Q: The target is the cell division inhibitor SulA, with this sequence: MRYNYPHASHELADNTLPHHDDSNLSNDDFASLMPRIQSLALRTKQWVTVIGGNRDAIQQLVNAGVSRARIRWVAGRDADQREWATEQALLAATSSVVLSFLGDFSSPRVAQRLKMASKVSATHSFIFHEQPSQSPLH

The starting design is a 73-residue minibinder: MTFTELLTIMDADGNVLLKVLEADNGNVYLRPNVDDPEELRKLLRFATKMARKYMYEREEERREARSGGRRRR

In silico complex, binder last:
């Protein structure tokens, strides 16, 4: 039987990385994705923009080596405002990476719209459907 | 005049740098809280893009609600 041949196009690396759907992520994904988030954040000197979230999420970025001076933290009134802010932050193309904690699941239409904004602006994003966990006070 | 806070931009410590406000007349206002001119310019550039697009979206909603807006497709 034939030995396994590596499917190499002779130095033409077909980098078929898994097609990441970086929308509707969970809080568990935030911790597991931190090495990638850090790598993207350190690749340029642009902003690291965080939409929604909480102080713990910001602290995790700082602990991972993101300079406080590079972080812009955007609070929106509700999930709709945070979705709008996410799209605009992506389209502005002023961020190394955009993290968005929407607080609601993105419909397929919204997820596609944000994915397109990320692609058009060449700005990476990670879109979480939850806020990082905190007990409601009300 | 009353204002509704649309967005709040903060630094990593949660200190407010700029608020985007909507007045009850529908106008959008930017209220910065930054004295450094270079930081202010960068902040306003970012915030202006967000405020302008937000205003366009709401103007389209008003136009559609009032007259049934023109739809091509």
């Amino acid at each position: 039987m034939r030995y396994n041949y590596p499917h190499a196009s002779h130095e033409l690396a077909d980098n078929t990385l898994p097609h990441h759907d970086d929308s509707n992520l969970s809080n568990d994904d935030f911790a597991s994705l931190m090495p990638r988030i850090q790598s993207l954040a350190l690749r340029t000197k642009q902003w690291v923009t965080v939409i929604g979230g909480n102080r713990d999420a910001i602290q995790q970025l700082v602990n991972a080596g993101v300079s406080r001076a590079r972080i812009r933290w955007v609070a929106g009134r509700d999930a709709d405002q945070r979705e709008w802010a996410t799209e605009q932050a992506l389209l502005a193309a002023t961020s190394s990476v955009v993290l968005s904690f929407l607080g609601d699941f993105s419909s397929p239409r919204v997820a596609q719209r944000l994915k397109m904004a990320s692609k058009v602006s060449a700005t990476h994003s990670f879109i979480f459907h939850e806020q990082p966990s905190q007990s409601p006070l009300h | 005049m009353t204002f509704t806070e649309l967005l709040t931009i903060m630094d990593a410590d949660g200190n407010v740098l700029l608020k985007v406000l909507e007045a009850d007349n529908g106008n959008v206002y930017l209220r910065p809280n930054v004295d450094d001119p270079e930081e202010l310019r960068k902040l306003l550039r970012f915030a202006t893009k967000m405020a302008r697009k937000y205003m366009y979206e709401r103007e389209e909603e008003r136009r559609e609600a009032r007259s049934g807006g023109r739809r091509r497709r």

How does it sit on the target?

A: All structures here are modelled, and every effect on binding is a prediction rather than a measurement. The binder's first strand runs alongside a SulA strand, with binder Thr8 and Met10 forming backbone hydrogen bonds to target Ala75 and Trp73. In the following loop, binder Asp13 makes a salt bridge with target Arg68. The binder's helix lays Phe46, Lys49, Met50, Lys53 and Tyr54 against a target helix, along the stretch from Gln81 to Ala92. This design is the first reference.

Q: Binder Lys49, in the helix, rests against target Ala92. What does K49R do?

A: Predicted binding is stronger, and this design becomes the reference. Arg49 keeps the contact with target Ala92 and also reaches Leu91. The charge is unchanged, so the benefit probably comes from the longer side chain and its flat end covering more nonpolar surface.

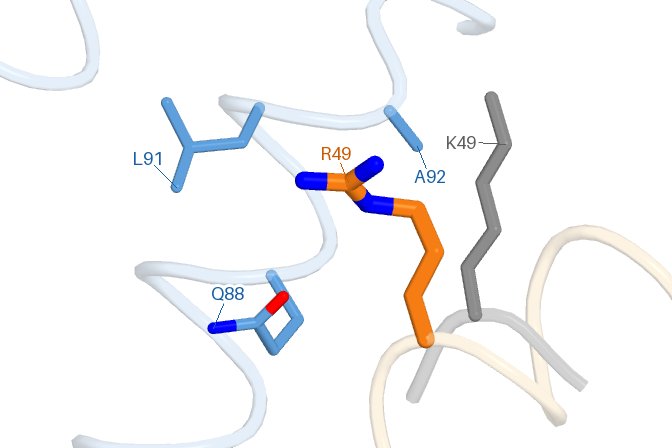
K49R is shown with the old side chain in gray, the new one in orange, and target Gln88, Leu91 and Ala92 in blue. Only one of the repeated predictions is pictured each time, with dashes for its possible hydrogen bonds; the description keeps to bonds found in a majority of the models.

Q: Further along the binder helix, Glu60 has no lasting contact with SulA. What about E60L?

A: The prediction is essentially unchanged, and the mutation is not kept. Leu60 does not engage the target either, presumably because it lies too far away.

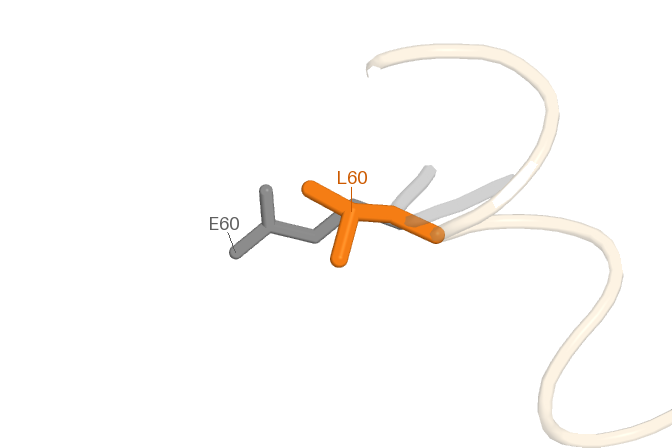
E60L is shown with the old binder laid onto the new pose and no target residue close enough to draw.

Q: Binder Lys53 sits near target Arg113, which is also positive. What happens with the charge reversal K53D?

A: It underperforms in silico, so Lys53 stays. Asp53 touches target Gln88 and hydrogen-bonds to it. Elsewhere, binder Leu43 meets target Trp47, and binder Phe46 trades target Ala92 for Val74. A short carboxylate may suit this surface so poorly that removing the repulsion cannot compensate.

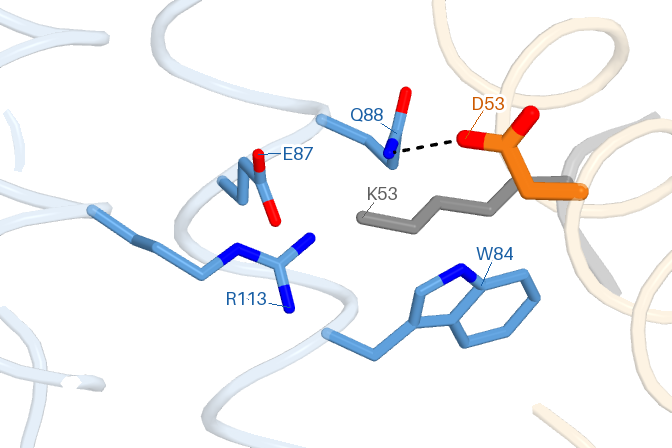
K53D appears with target Trp84, Glu87, Gln88 and Arg113.

Q: E5T/L6P/E39S alters the early loop and the helix. Binder Glu5 grazes target Arg77, binder Leu6 brushes target Gly76, Arg77 and Gln81, and binder Glu39 has a salt bridge with target Arg72. How does it fare?

A: It gives a predicted gain, and all three mutations enter the reference. Pro6 makes a backbone hydrogen bond with target Arg77 and lies against Gln81, while Thr5 stays marginal and Ser39 gives up the salt bridge. Binder Thr4 gains a hydrogen bond to target Arg77, and binder Leu7 and Met10 add packing, though some packing on target Trp47 and Arg72 is lost. Proline may hold the loop in a shape that extends the strand pairing, but no mutation can be credited individually.

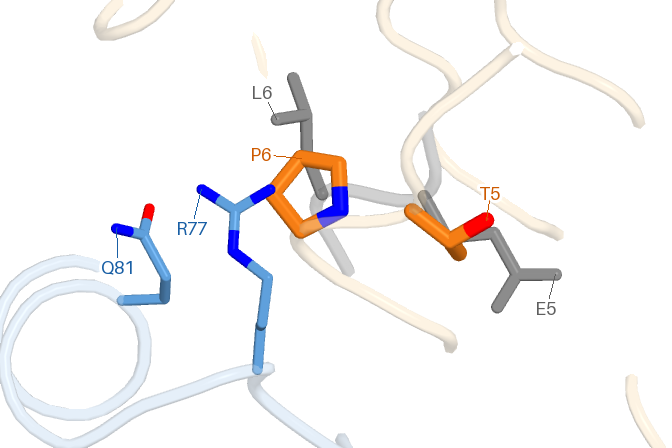
L6P and E5T are drawn with target Arg77 and Gln81.

Q: Binder Thr4 now hydrogen-bonds to target Arg77. What does T4R do there?

A: Predicted binding is about level with the reference, which keeps Thr4. Arg4 loses the hydrogen bond and brings its positive charge near target Arg77. The contacts do not explain why this is tolerated.

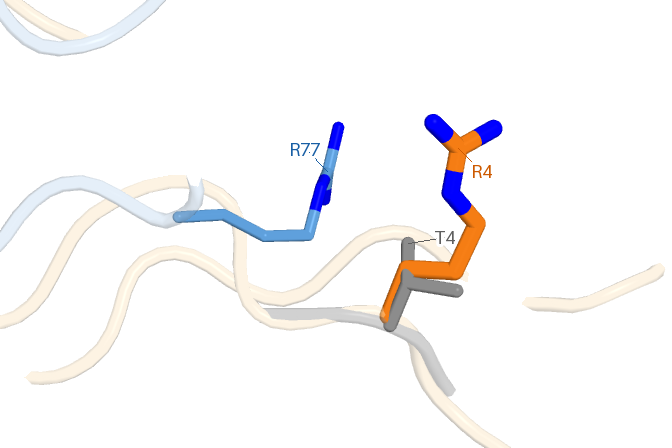
T4R is shown beside target Arg77.

Q: Binder Met50, in the helix, touches target Ala85, Gln88 and Ala89, with a backbone hydrogen bond to Trp84. And M50F?

A: This design outperforms the reference in silico and replaces it. Phe50 settles against target Gln81, Trp84 and Ala85. The strands adjust too: binder Leu7 and Ile9 meet target Val74 and binder Leu17 regains target Arg72, while some binder contacts with target Gln81 and Ala75 disappear. A rigid aromatic ring probably fills the space beside the target's tryptophan better than flexible methionine.

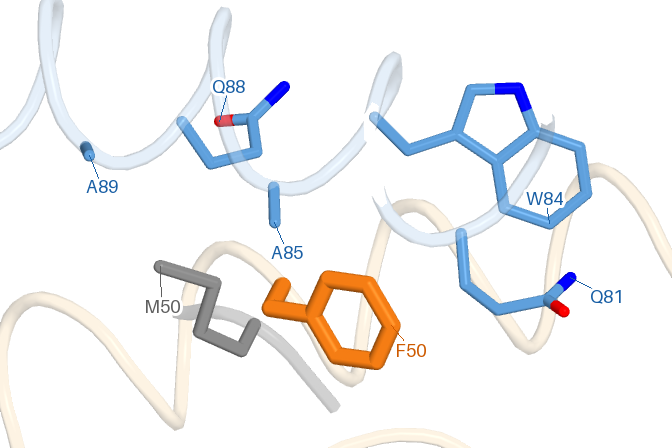
M50F appears with target Gln81, Trp84, Ala85, Gln88 and Ala89.

Q: Binder Asp13 pairs with target Arg68, and binder Ser39 skims target Trp47 and Arg72. Binder Arg49 covers target Gln88, Leu91 and Ala92, with a hydrogen bond to Gln88. What comes of D13E/S39Q/R49Y?

A: There is no clear predicted change, and none is carried forward. Glu13 preserves the salt bridge, and Gln39 hydrogen-bonds to target Arg72. Tyr49 covers the same patch as arginine without its hydrogen bond, and binder Arg45 leaves target Thr94. Coverage may matter more than charge at position 49, although opposing effects could be cancelling.

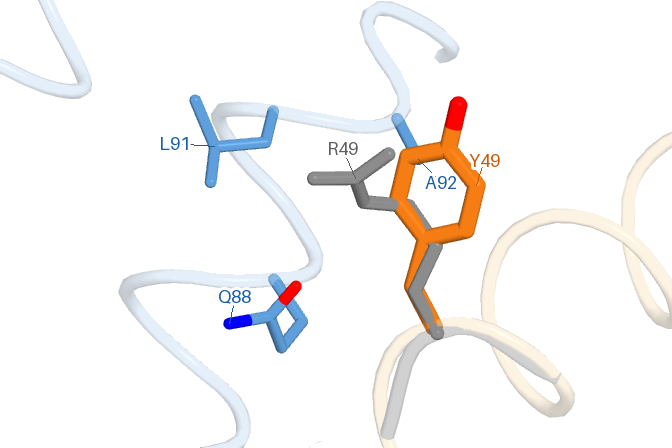
R49Y is drawn with target Gln88, Leu91 and Ala92.

Q: In the binder helix, Leu43, Arg45 and Glu57 touch target Trp47, Thr94 and Trp84, respectively. How does L43R/R45K/E57D compare?

A: Predicted binding is weaker, so the reference stands. Arg43 still meets target Trp47, reaches Arg72 and hydrogen-bonds to the backbone of Ile71. Asp57 stays on target Trp84, but Lys45 disengages. Binder Ile9, Leu17 and Lys42 also lose target Val74, Arg72 and Thr94, respectively. That lost packing may outweigh the new hydrogen bond, though the responsible mutation is not isolated.

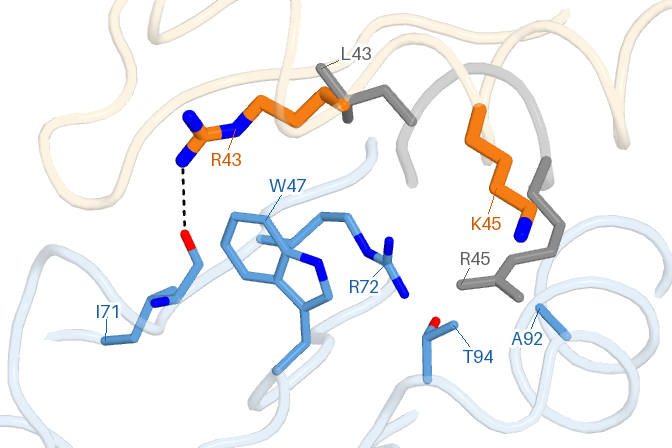
L43R and R45K are shown with target Trp47, Ile71, Arg72, Ala92 and Thr94.

Q: Binder Ala12, in the loop after the first strand, nestles against target Arg68 and Ile71. What if A12G removes its methyl group?

A: The two designs perform similarly in silico, and Ala12 remains. Gly12 makes backbone hydrogen bonds to the same target residues, while binder Arg45 loses target Thr94. The new bonds plausibly offset the missing packing.

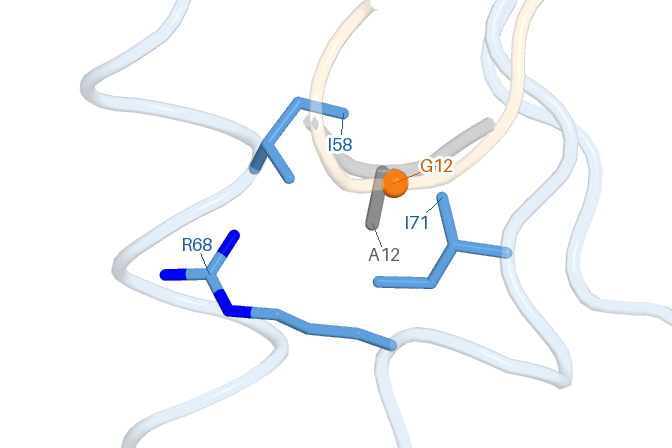
A12G appears with target Ile58, Arg68 and Ile71.

Q: Binder Met10 lies against target Trp73 and pairs with its backbone. Binder Asp11 only grazes target Ile71 and Trp73, and binder Leu43 touches target Trp47. What about M10R/D11N/L43R?

A: The predicted loss is large, and the design is set aside. The new residues keep much the same contacts, but binder Ile9, Leu17 and Lys42 lose target Val74, Arg72 and Thr94, while binder Phe46 picks up target Arg72. The same shifts appear in the earlier design containing L43R, which makes that mutation a suspect. Placing charges against the target's tryptophans may be costly, but the effects cannot be separated.

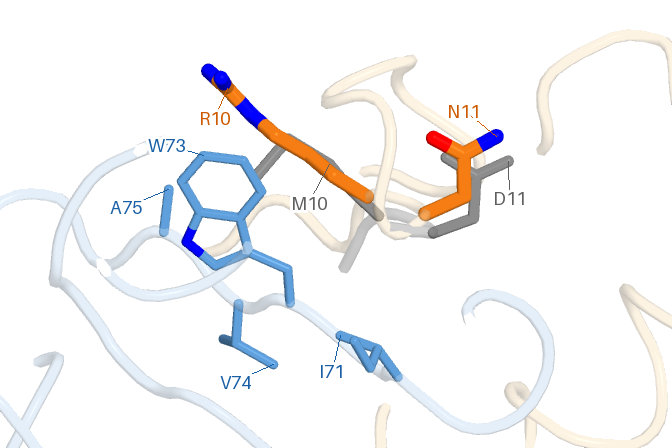
M10R and D11N are drawn with target Ile71, Trp73, Val74 and Ala75.

Q: Binder Phe50 sits against target Gln81, Trp84 and Ala85. What does F50Q do?

A: Predicted binding is far weaker, so Phe50 is retained. Gln50 makes hydrogen bonds involving backbone atoms with target Trp84 and Ala85, but of the ring's packing only that with Ala85 survives. Binder Ile9, Leu17 and Lys42 lose contacts too, and a new salt bridge from binder Glu22 to target Arg77 does not rescue the design. With phenylalanine ahead of both methionine and glutamine, the site appears to favor nonpolar bulk.

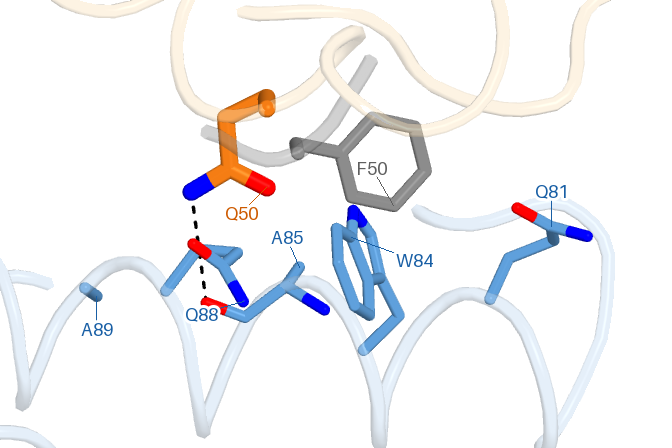
F50Q is shown with target Gln81, Trp84, Ala85, Gln88 and Ala89.

Q: Binder Lys53 now lies along target Trp84 and Gln88, still near Arg113. How does K53L fare?

A: It roughly matches the reference in silico and is not adopted. Leu53 touches target Trp84 and Gln88 without the like-charge pairing. Taken with K53D, this suggests that lysine's hydrocarbon stretch matters more than its positive charge.

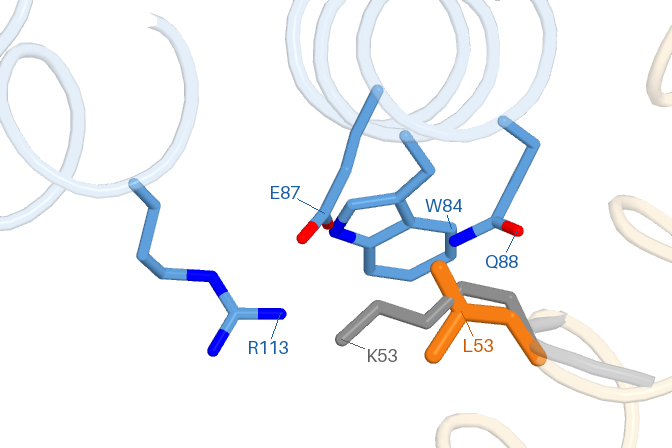
K53L appears with target Trp84, Glu87, Gln88 and Arg113.

Q: Binder Lys42, also in the helix, touches target Trp47 and Thr94. What about K42L?

A: Predicted binding hardly moves, and Lys42 stays. Leu42 meets the same target residues, so either side chain seems to supply enough nonpolar surface.

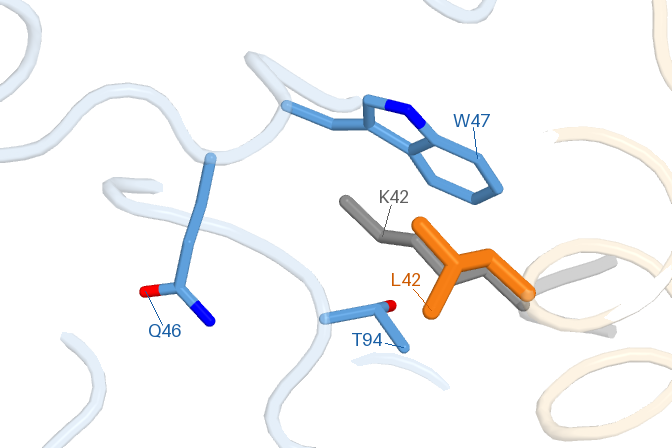
K42L is drawn with target Gln46, Trp47 and Thr94.

Q: Binder Asp11 sits in a loop at the fringe of target Ile71 and Trp73. What does reversing its charge with D11R do?

A: Neither a gain nor a loss is predicted, so the reference is unchanged. Arg11 is just as peripheral. Binder Asp13 loses its salt bridge with target Arg68, and binder Arg45 slips off target Thr94, which suggests that neither interaction is essential.

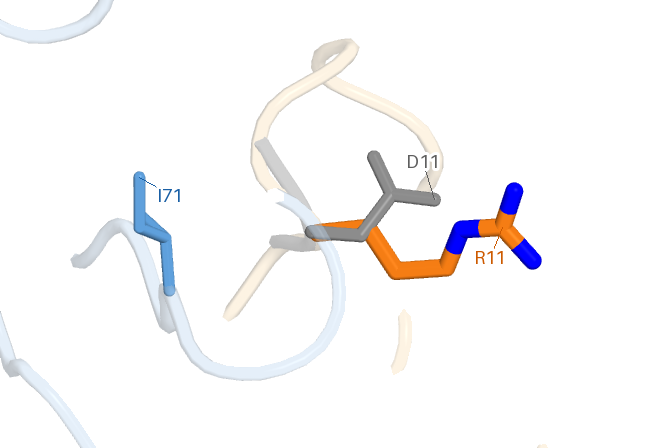
D11R is shown beside target Ile71.

Q: Back at binder Ala12, beside target Arg68 and Ile71, what happens with A12L?

A: The computed outcome is about the same, and alanine is kept. Leu12 touches the same target residues and finds no new partner. Since glycine, alanine and leucine perform alike, the position appears tolerant of size.

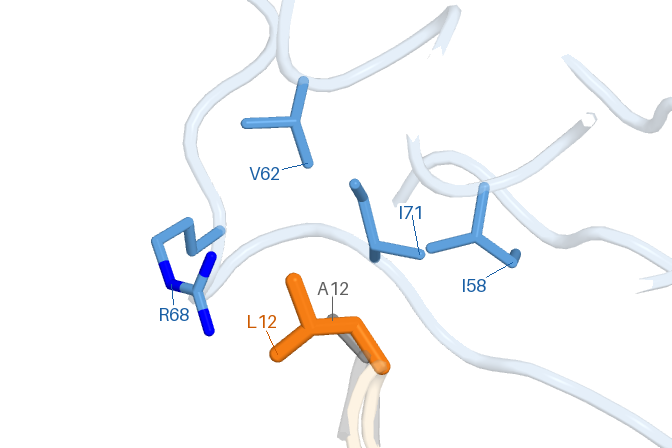
A12L appears with target Ile58, Val62, Arg68 and Ile71.

Q: Binder Asp13 has its salt bridge with target Arg68 and a backbone hydrogen bond to Arg55. Binder Glu22, on the second strand, brushes target Arg77, and binder Lys53 rests on target Trp84 and Gln88. How does D13W/E22Q/K53E do?

A: It underperforms in silico and is dropped. Trp13 keeps the backbone bond and leans on target Arg68 without a salt bridge, Gln22 has no stable contact, and Glu53 only skims target Gln88. Binder Thr4 loses its bond to target Arg77, and binder Phe50 loses target Gln81. The result echoes K53D, so an acid at position 53 is a plausible cause, though the other mutations may contribute.

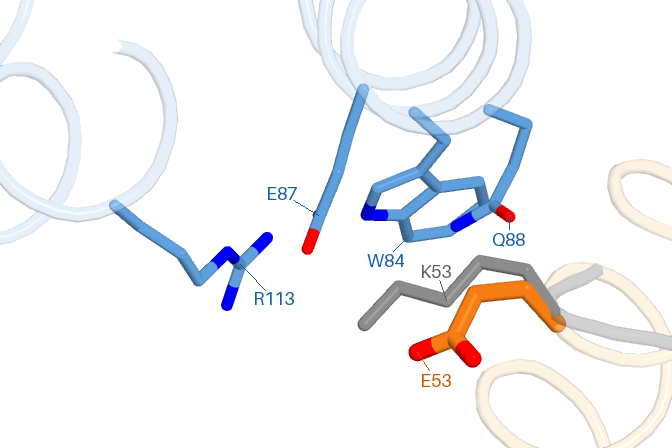
K53E is drawn with target Trp84, Glu87, Gln88 and Arg113.

Q: Which design is best overall?

A: It is E5T/L6P/E39S/K49R/M50F, whose predicted binding is far stronger than that of the starting design and whose interface is modelled with confidence. Its sequence is: MTFTTPLTIMDADGNVLLKVLEADNGNVYLRPNVDDPESLRKLLRFATRFARKYMYEREEERREARSGGRRRR

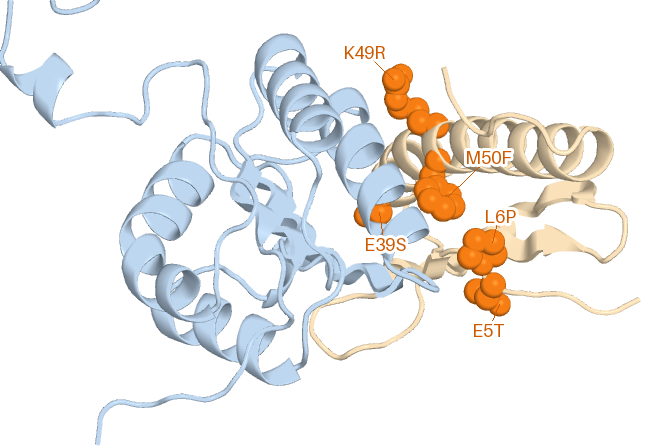
The whole final complex has SulA in pale blue and the binder in pale orange, with side chains that differ from the start as orange spheres.

Q: What does this target want from a binder?

A: The predictions favor a paired strand together with a closely packed helix. Binder Pro6, Thr8 and Met10 bond to the backbone of target Arg77, Ala75 and Trp73, while nonpolar binder Leu7, Ile9 and Phe46 gather around target Val74.

On the binder helix, the clearest preferences are an aromatic ring at position 50, beside target Trp84, and a large side chain such as arginine at position 49, reaching target Leu91. Binder positions 42 and 53 accept lysine or leucine, both of which offer a hydrocarbon stretch. Positions 4, 11, 12 and 60 tolerate the single mutations tried.

The predictions disfavor polar glutamine at binder position 50 and an acid at 53. Less certainly, because the evidence comes from combined mutations, they also disfavor arginine at positions 10 and 43, next to the target's tryptophans. New hydrogen bonds do not appear to make up for lost nonpolar packing at the center of this interface.